Engineer: The target is a bacterial CoA-binding domain protein, and its site spans helices and neighbouring loops. The binder is a 65-residue minibinder.

Target sequence: MFGAIGRRLDDEEMRRILAQCKAIAIVGLSPRAERDSNMVARYLQGAGYQIIPINPAEESILGQRCYPDLLSVPQHIDIVDVFRRPDAVGPIASQAVACGAGALWLQLGVSNQPAEDQARAAGLAVISDSCIKVEHMRLLGRANDALL

Starting binder: MSREERRLDRLNNRLIMLIYYFKQRRRELERNRRGRGRARRVRRILPVLYRIRFRLFGFSDDRYQ

Here is the predicted structure of the unmutated complex.
Amino acid sequence: MFGAIGRRLDDEEMRRILAQCKAIAIVGLSPRAERDSNMVARYLQGAGYQIIPINPAEESILGQRCYPDLLSVPQHIDIVDVFRRPDAVGPIASQAVACGAGALWLQLGVSNQPAEDQARAAGLAVISDSCIKVEHMRLLGRANDALL
Amino acid sequence: MSREERRLDRLNNRLIMLIYYFKQRRRELERNRRGRGRARRVRRILPVLYRIRFRLFGFSDDRYQ
Repeated sequence: MFGAIGRRLDDEEMRRILAQCKAIAIVGLSPRAERDSNMVARYLQGAGYQIIPINPAEESILGQRCYPDLLSVPQHIDIVDVFRRPDAVGPIASQAVACGAGALWLQLGVSNQPAEDQARAAGLAVISDSCIKVEHMRLLGRANDALL
Repeated sequence: MSREERRLDRLNNRLIMLIYYFKQRRRELERNRRGRGRARRVRRILPVLYRIRFRLFGFSDDRYQ
């Protein structure tokens, strides 16, 4: 599978990634229910995904064991979903490549062009400045449930 | 989930959709030379929306390091 540098994923590619995904590592997942990362994680868990919290300060979140980084996760990760400041994305992208993830997903307000280019060059699908919950609802969900 | 948590979730969803709306509007206006002035206004609105949403629902990652 070959990704072109600078090519944006279209809806069909994004739908396929979400539909084939089983395990999502959420980097920067907060244990606080009012945080965006926690709201998104709850949605994804309810949609049937296995959530793998990446948070070095917590033991478990949403009933799932936390890991301090992607490389410590003892299973395959399909999507690395990132809730971190843009300047923190570089090392995360490198780890996503090293652990063999299929996709790097940078949440709304998160983008880092060098890191995105690196991941794409390594063959990962890359989505940026986008909410995985909203895209899942739009592409795979029933249209009227989650946005009301 | 508590009533307050549901309300916060709905507010976050509305802010996300508003940001998506303005992102799309910016793209449309930037493709059209005549929309240049309005594109500038949209470019000014988006950072404010991102900042508001981040303040209300932002990341916890500042505490990791």

Analyst: The binder meets the site with two helices and the loop after them. Every structure here is computed, and every effect on binding is a model's judgement of the interface rather than a measurement. I mark target residues as such; the rest are the binder's.

Engineer: What happens with Ile16→Phe in helix 1 and Asp61→Ile in the loop?

Analyst: The variant is far less likely to bind, by the model. Ile16 rests against target Leu108, Cys131 and Val134, while Asp61 only grazes target Arg85. Phenylalanine may be too bulky, but no reliable structure emerges to show it.

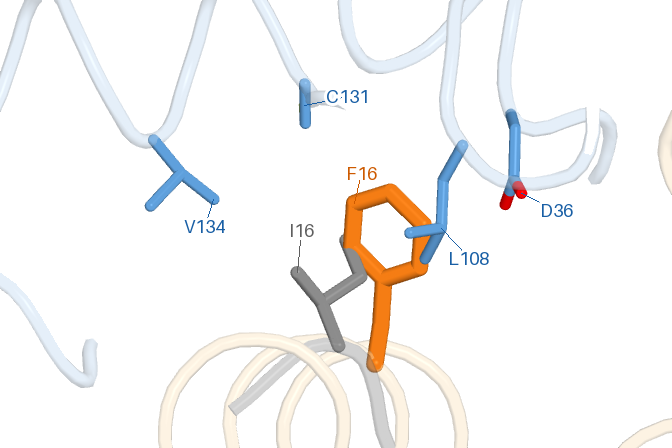
Ile16→Phe, old side chain gray and new orange, with target Leu108, Cys131 and Val134 in blue. The close-ups each come from a single predicted structure, whose polar contacts are dashed; only those that persist from model to model count as bonds in the text.

Engineer: And Leu8→Tyr in helix 1 with Phe57→Tyr in helix 2?

Analyst: The model makes binding much less likely. Tyr8 gains contact with target Glu34, but position 57 trades its backbone hydrogen bond to target Asp36 and its packing against Asp36 and Met39 for a backbone bond to target Arg35. The added hydroxyl may fit poorly.

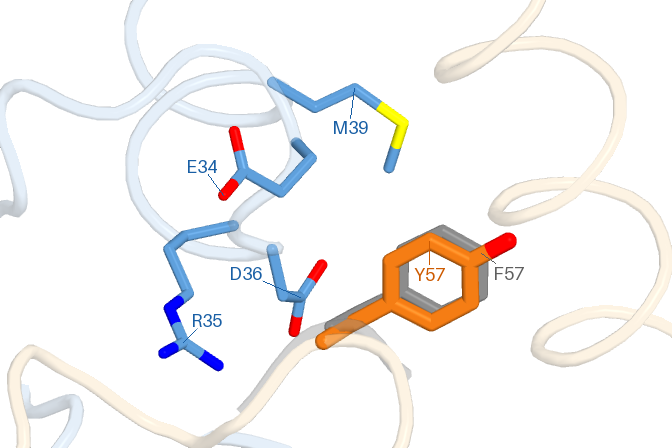
Phe57→Tyr beside target Arg35, Asp36 and Met39.

Engineer: What about Glu5→Arg, Tyr20→Gln and Arg53→Gln, across both helices?

Analyst: Predicted binding is far less likely, and the placement is uncertain. Originally Glu5 touches target Ala33, Tyr20 hydrogen-bonds to target Cys131 and Glu135, and Arg53 forms a salt bridge with target Asp36. No single replacement can be blamed.

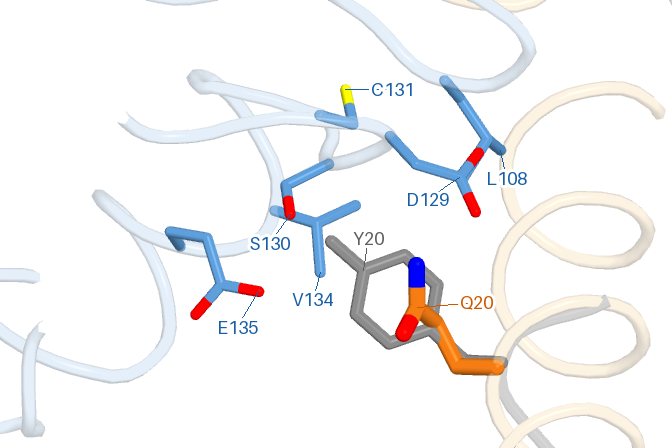
Tyr20→Gln, overlaid on the earlier pose, near target Cys131 and Glu135.

Engineer: Asp9→Phe and Asn12→Leu in helix 1, plus Ser60→Glu in the loop?

Analyst: This is much less likely to bind, by the model, which finds no dependable arrangement. Nonpolar side chains cannot reproduce Asp9's salt bridge to target Lys133 or Asn12's hydrogen bond to target Asp36, a plausible cost. Ser60 has little contact to lose.

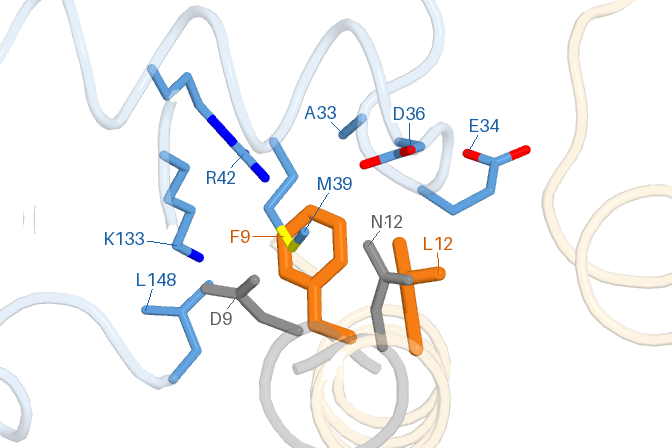
Asp9→Phe and Asn12→Leu near target Asp36, Met39 and Lys133.

Engineer: Suppose Asp9→Glu accompanies the loop replacements Phe59→Asp and Tyr64→His.

Analyst: The model rates that less likely to bind. Glu9 keeps its salt bridge and adds another to target Arg42. However, the loop gives up Phe59's packing against target Phe83, Arg84 and Val110, and Tyr64's against target Gly28, Asn55, Pro56 and Arg84, which probably outweighs the gain.

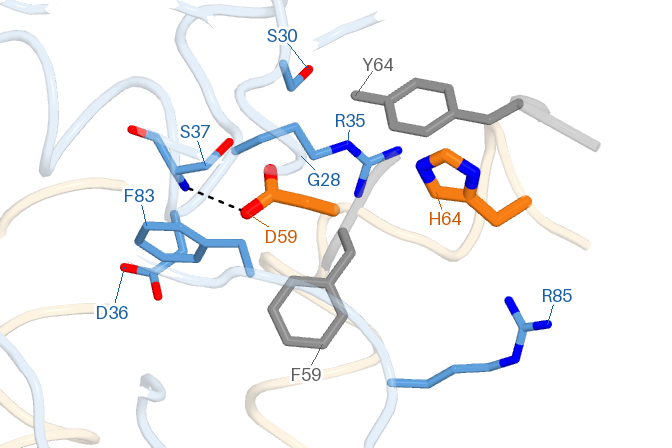
Phe59→Asp and Tyr64→His near target Gly28, Phe83 and Arg85.

Engineer: How do Asp9→Phe, Phe57→Trp and Asp61→Leu fare?

Analyst: Binding becomes far less likely in the prediction, with no trustworthy pose. Removing Asp9's charge or enlarging the ring beside target Asp36 and Met39 could each contribute.

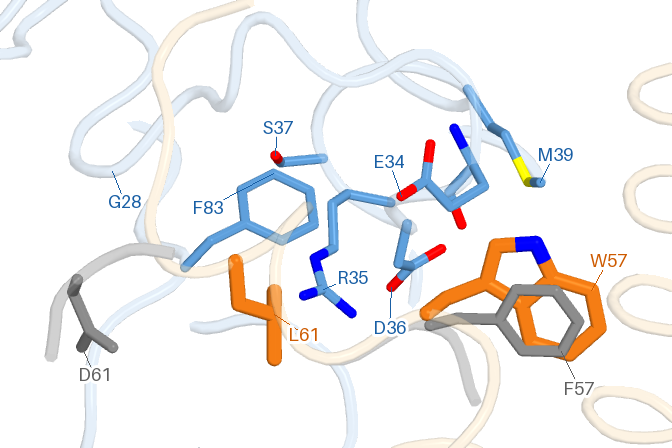
Phe57→Trp and Asp61→Leu, overlaid on the earlier pose, near target Asp36, Met39 and Phe83.

Engineer: What about Asn13→Thr and Tyr20→Arg in helix 1?

Analyst: The variant is more likely to bind, by the model, and becomes the best design so far, so both replacements carry forward. Thr13 keeps the hydrogen bond to target Lys133, drops one to target Ala146 and meets target Met137. Arg20 exchanges tyrosine's contacts with target Leu108, Cys131 and Val134 for a salt bridge to target Glu135, despite lying near the positive target Arg138. Either replacement could be responsible.

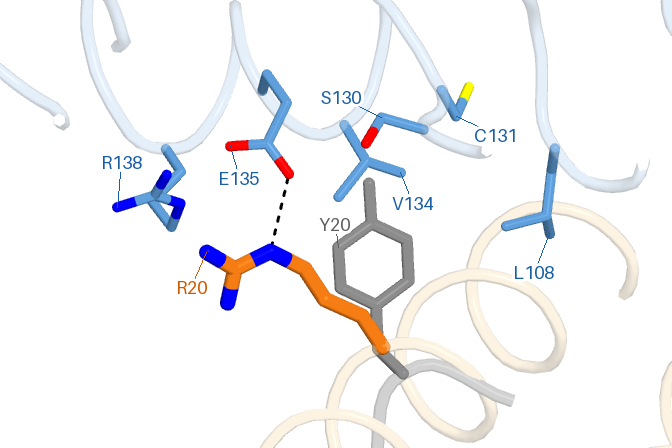
Tyr20→Arg beside target Val134, Glu135 and Arg138.

Engineer: On that design, what do Phe57→Leu, Phe59→Ile and Tyr64→Phe do?

Analyst: They make predicted binding far less likely. The binder shifts, and all three positions lose their hold, including on target Asp36, Phe83 and Asn55. Hydrophobic character alone seems insufficient here.

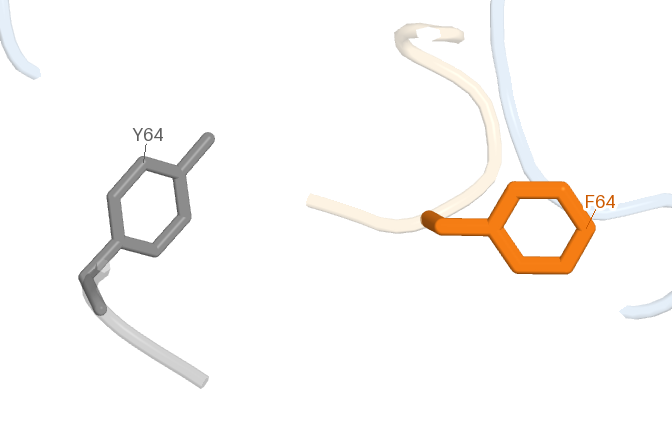
Tyr64→Phe, with the old binder overlaid on the new pose and no target residue close enough to draw.

Engineer: And Arg20→Gln with Asp61→Glu?

Analyst: By the model, this is less likely to bind than the best design so far. Neutral Gln20 hydrogen-bonds to target Cys131 and Glu135 but forfeits the salt bridge, suggesting the charge helps. Glu61 adds a hydrogen bond to target Ser30, while Phe59 leaves target Arg84.

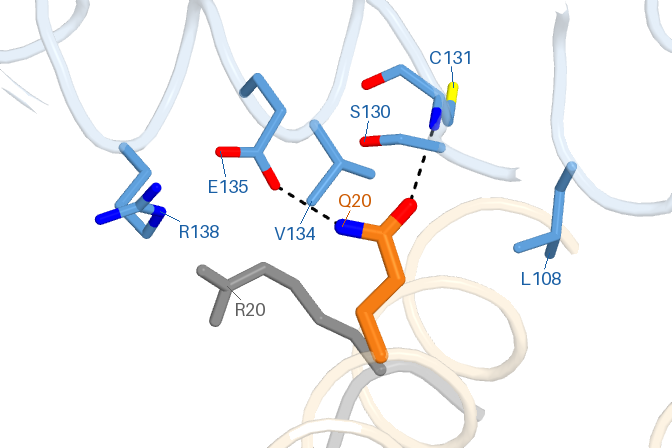
Arg20→Gln near target Cys131, Glu135 and Arg138.

Engineer: Phe57→Ser, with Arg63→Gln in the loop?

Analyst: The modelled chance of binding falls sharply. Position 57 loses target Asp36 and Met39, and Phe59 loses target Phe83 and Arg84. Position 63 has no lasting contact either way, so the missing ring is the likelier cause.

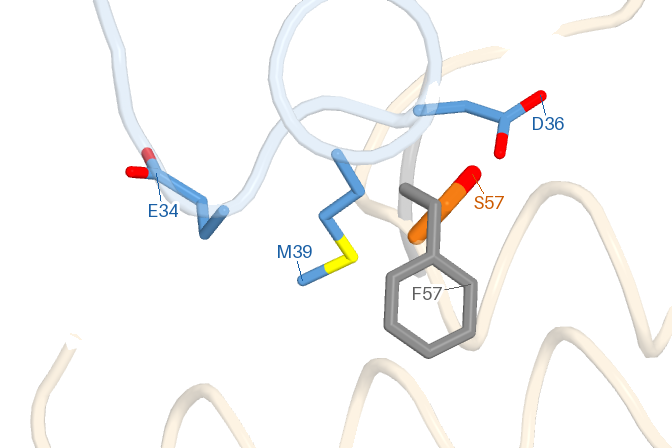
Phe57→Ser near target Glu34, Asp36 and Met39.

Engineer: What follows from Tyr50→Phe and Phe54→Leu in helix 2, plus Ser60→Trp?

Analyst: The model finds binding much less likely. Trp60 gains packing around target Arg84 and Val110, but the binder shifts and Phe57 loses its backbone bond. Phe50 lacks the hydroxyl that bonds to target Asp129, and position 54 stays disengaged. The new packing apparently cannot offset these losses.

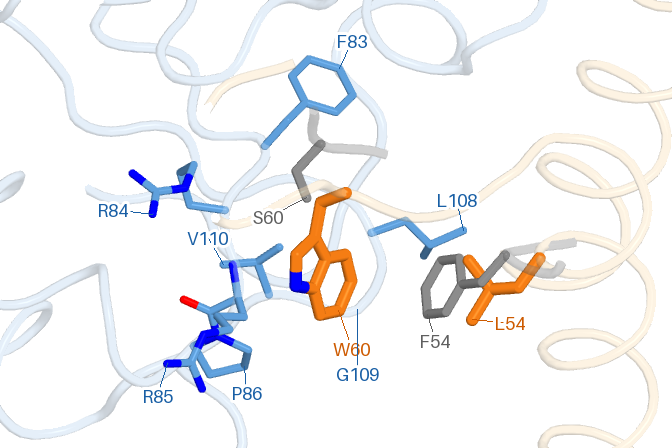
Ser60→Trp and Phe54→Leu near target Arg84, Arg85, Gly109 and Val110.

Engineer: Thr13→Ile, Tyr50→Phe and Tyr64→Arg?

Analyst: That variant is far less likely to bind, by the model, and cannot be placed reliably. It removes hydroxyls that bond to target Lys133 and Asp129, and a ring lying against target Asn55 and Pro56. Any of these might matter.

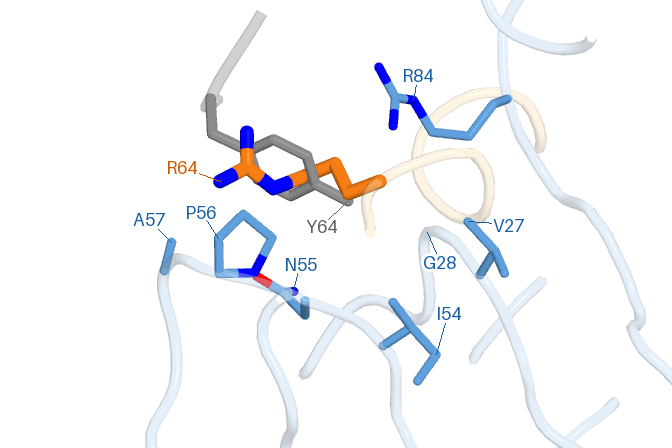
Tyr64→Arg, overlaid on the earlier pose, near target Asn55, Pro56 and Arg84.

Engineer: How about pairing Ile16→Phe with Tyr50→Arg?

Analyst: Binding is predicted to be much less likely. Phe16 keeps isoleucine's partners and also reaches target Asp36. Arg50 forms a salt bridge with target Asp129 but no longer covers target Leu108 and Gly109. Crowding at 16 or lost packing at 50 may explain it.

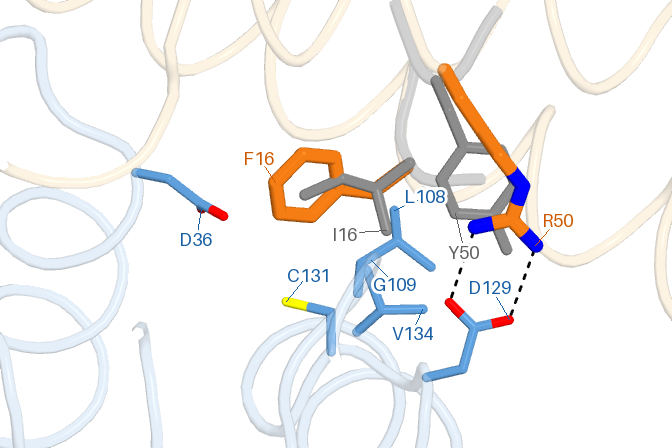
Ile16→Phe and Tyr50→Arg near target Asp36, Leu108 and Asp129.

Engineer: And Lys23→Gln in helix 1, Arg53→Tyr in helix 2 and Gln65→Arg at the tail?

Analyst: The model rates this more likely to bind, and all three carry forward in the best design so far. Gln23 hydrogen-bonds to target Asp129 through both its backbone and side chain. Tyr53 hydrogen-bonds to target Asp36 and lies against it and target Leu108. Each replaces a salt bridge, so neutral donors appear to suit these acids, though neither is tested alone. Arg65 makes no stable contact.

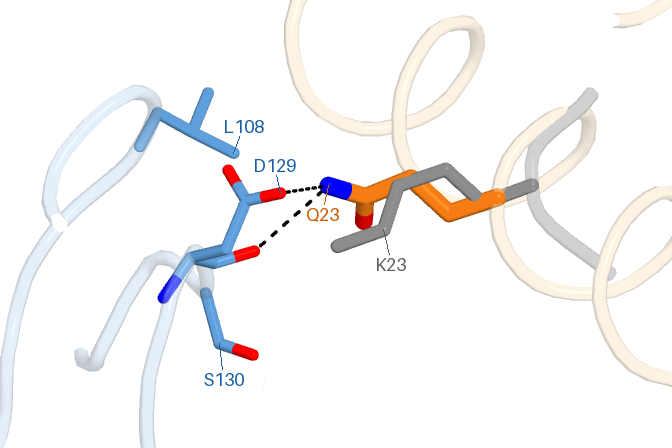
Lys23→Gln beside target Leu108, Asp129 and Ser130.

Engineer: From there, what about Met17→Arg, Arg20→Phe and Arg27→Phe in helix 1?

Analyst: They leave it far less likely to bind, by the model. Position 17 loosens against target Val134, and Phe20 cannot form the salt bridge with target Glu135. Phe27 removes a positive charge near target Arg8, but also the packing there. Any relief from repulsion seems too small to compensate.

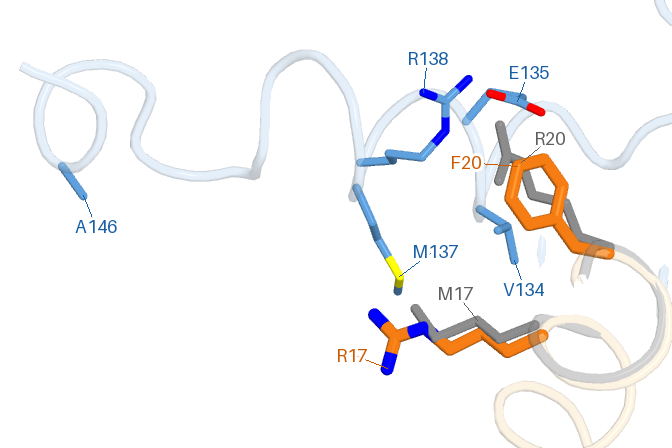
Arg20→Phe and Met17→Arg near target Val134, Glu135 and Arg138.

Engineer: Arg20→Lys, Arg27→Phe and Tyr50→Ile?

Analyst: The predicted likelihood of binding drops steeply. Lys20 preserves the salt bridge, but Phe27 only brushes target Arg8, and Ile50 loses target Leu108, Gly109 and Asp129. Gln23 also loses its bond to the target backbone. Removing Tyr50 is a likely contributor.

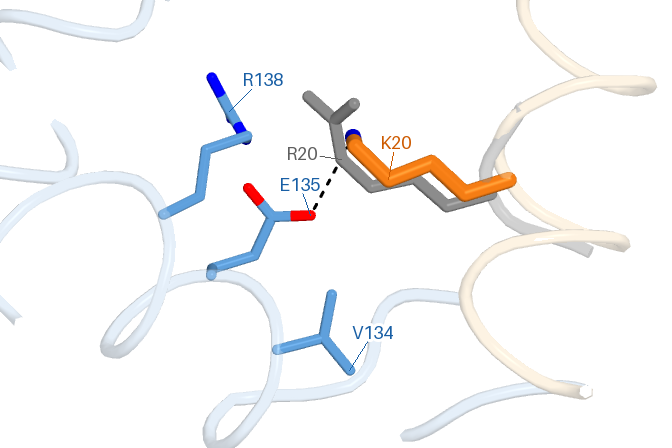
Arg20→Lys beside target Glu135 and Arg138.

Engineer: What do the smaller side chains of Ile16→Val, Met17→Ser and Arg65→Ala do?

Analyst: Binding is far less likely, according to the model. Val16 keeps the same partners, Ser17 scarcely reaches target Val134, and position 65 remains free. Thinner hydrophobic packing is possible, but the contacts hardly explain so large a drop.

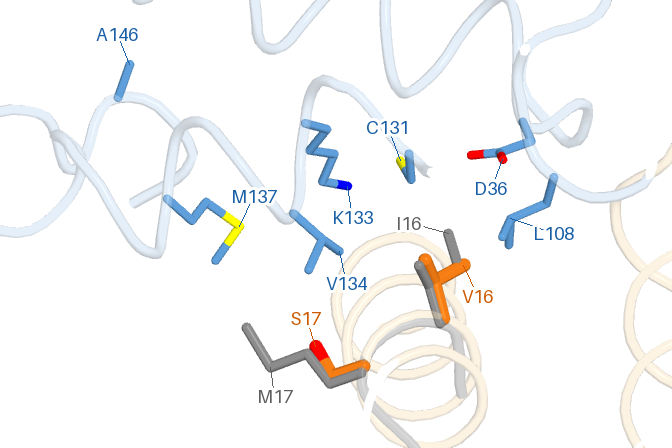
Ile16→Val and Met17→Ser near target Leu108, Cys131 and Val134.

Engineer: And Arg26→His in helix 1, with Phe57→Asp and Arg65→Glu?

Analyst: The model judges it much less likely to bind. Asp57 hydrogen-bonds to target Arg35 and Asp36, but both it and Asn12 lose target Met39. Positions 26 and 65 hold no contact before or after, which points to the lost ring.

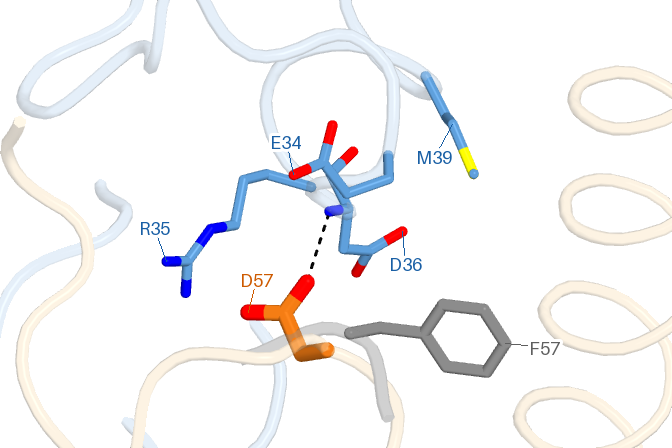
Phe57→Asp beside target Arg35, Asp36 and Met39.

Engineer: What about Ile16→Gln, Phe59→Gly and Tyr64→Arg?

Analyst: This variant is less likely to bind, by the model. The binder shifts, Gln16 loses target Leu108, and Gly59 has no side chain to cover target Phe83, Arg84 and Val110. Arg64 leaves tyrosine's partners for target Arg85. Reduced nonpolar packing is a reasonable explanation.

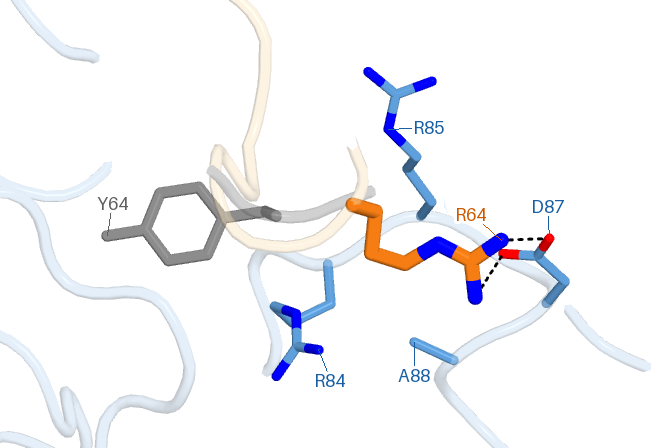
Tyr64→Arg, with the old binder overlaid on the new pose, near target Arg84 and Arg85.

Engineer: Which design comes out best overall?

Analyst: The one carrying Asn13→Thr, Tyr20→Arg, Lys23→Gln, Arg53→Tyr and Gln65→Arg. By the model, it is far more likely to bind than the start, and its interface is confidently predicted.

Final binder: MSREERRLDRLNTRLIMLIRYFQQRRRELERNRRGRGRARRVRRILPVLYRIYFRLFGFSDDRYR

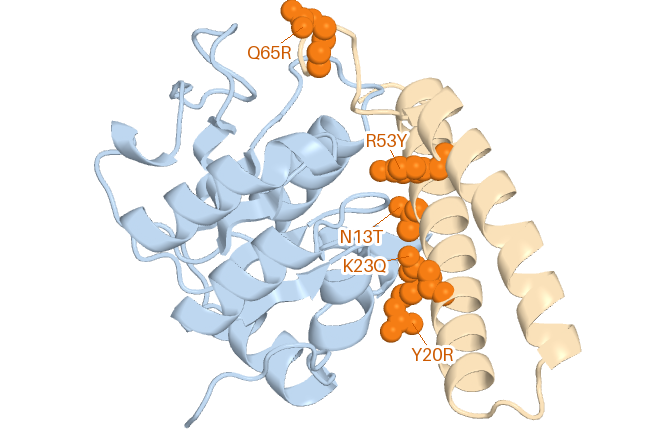
The final complex, target pale blue and binder pale orange, with side chains that differ from the start as orange spheres.

Engineer: So what does this target want from a binder?

Analyst: Since replacements come in groups, individual preferences are inferences. The predictions favor a hydrophobic centre, with Ile16, Met17 and Ile19 covering target Leu108, Cys131 and Val134. Around it they favor polar partners: Asp9 for target Arg42, Asn12 and Thr13 for target Lys133, Arg20 for target Glu135, and Gln23 for target Asp129. Tyr50 and Tyr53 combine ring packing with hydrogen bonds to target Asp129 and Asp36, respectively. Aromatic Phe57 covers target Asp36 and Met39, while Phe59 and Tyr64 engage the target loops around Phe83 and Asn55.

Variants that resize Ile16, make Met17 polar, or replace Tyr50, Phe57, Phe59 or Tyr64 are all predicted less likely to bind. The predictions favor leaving these residues in place, even when a similar side chain or a new contact is on offer.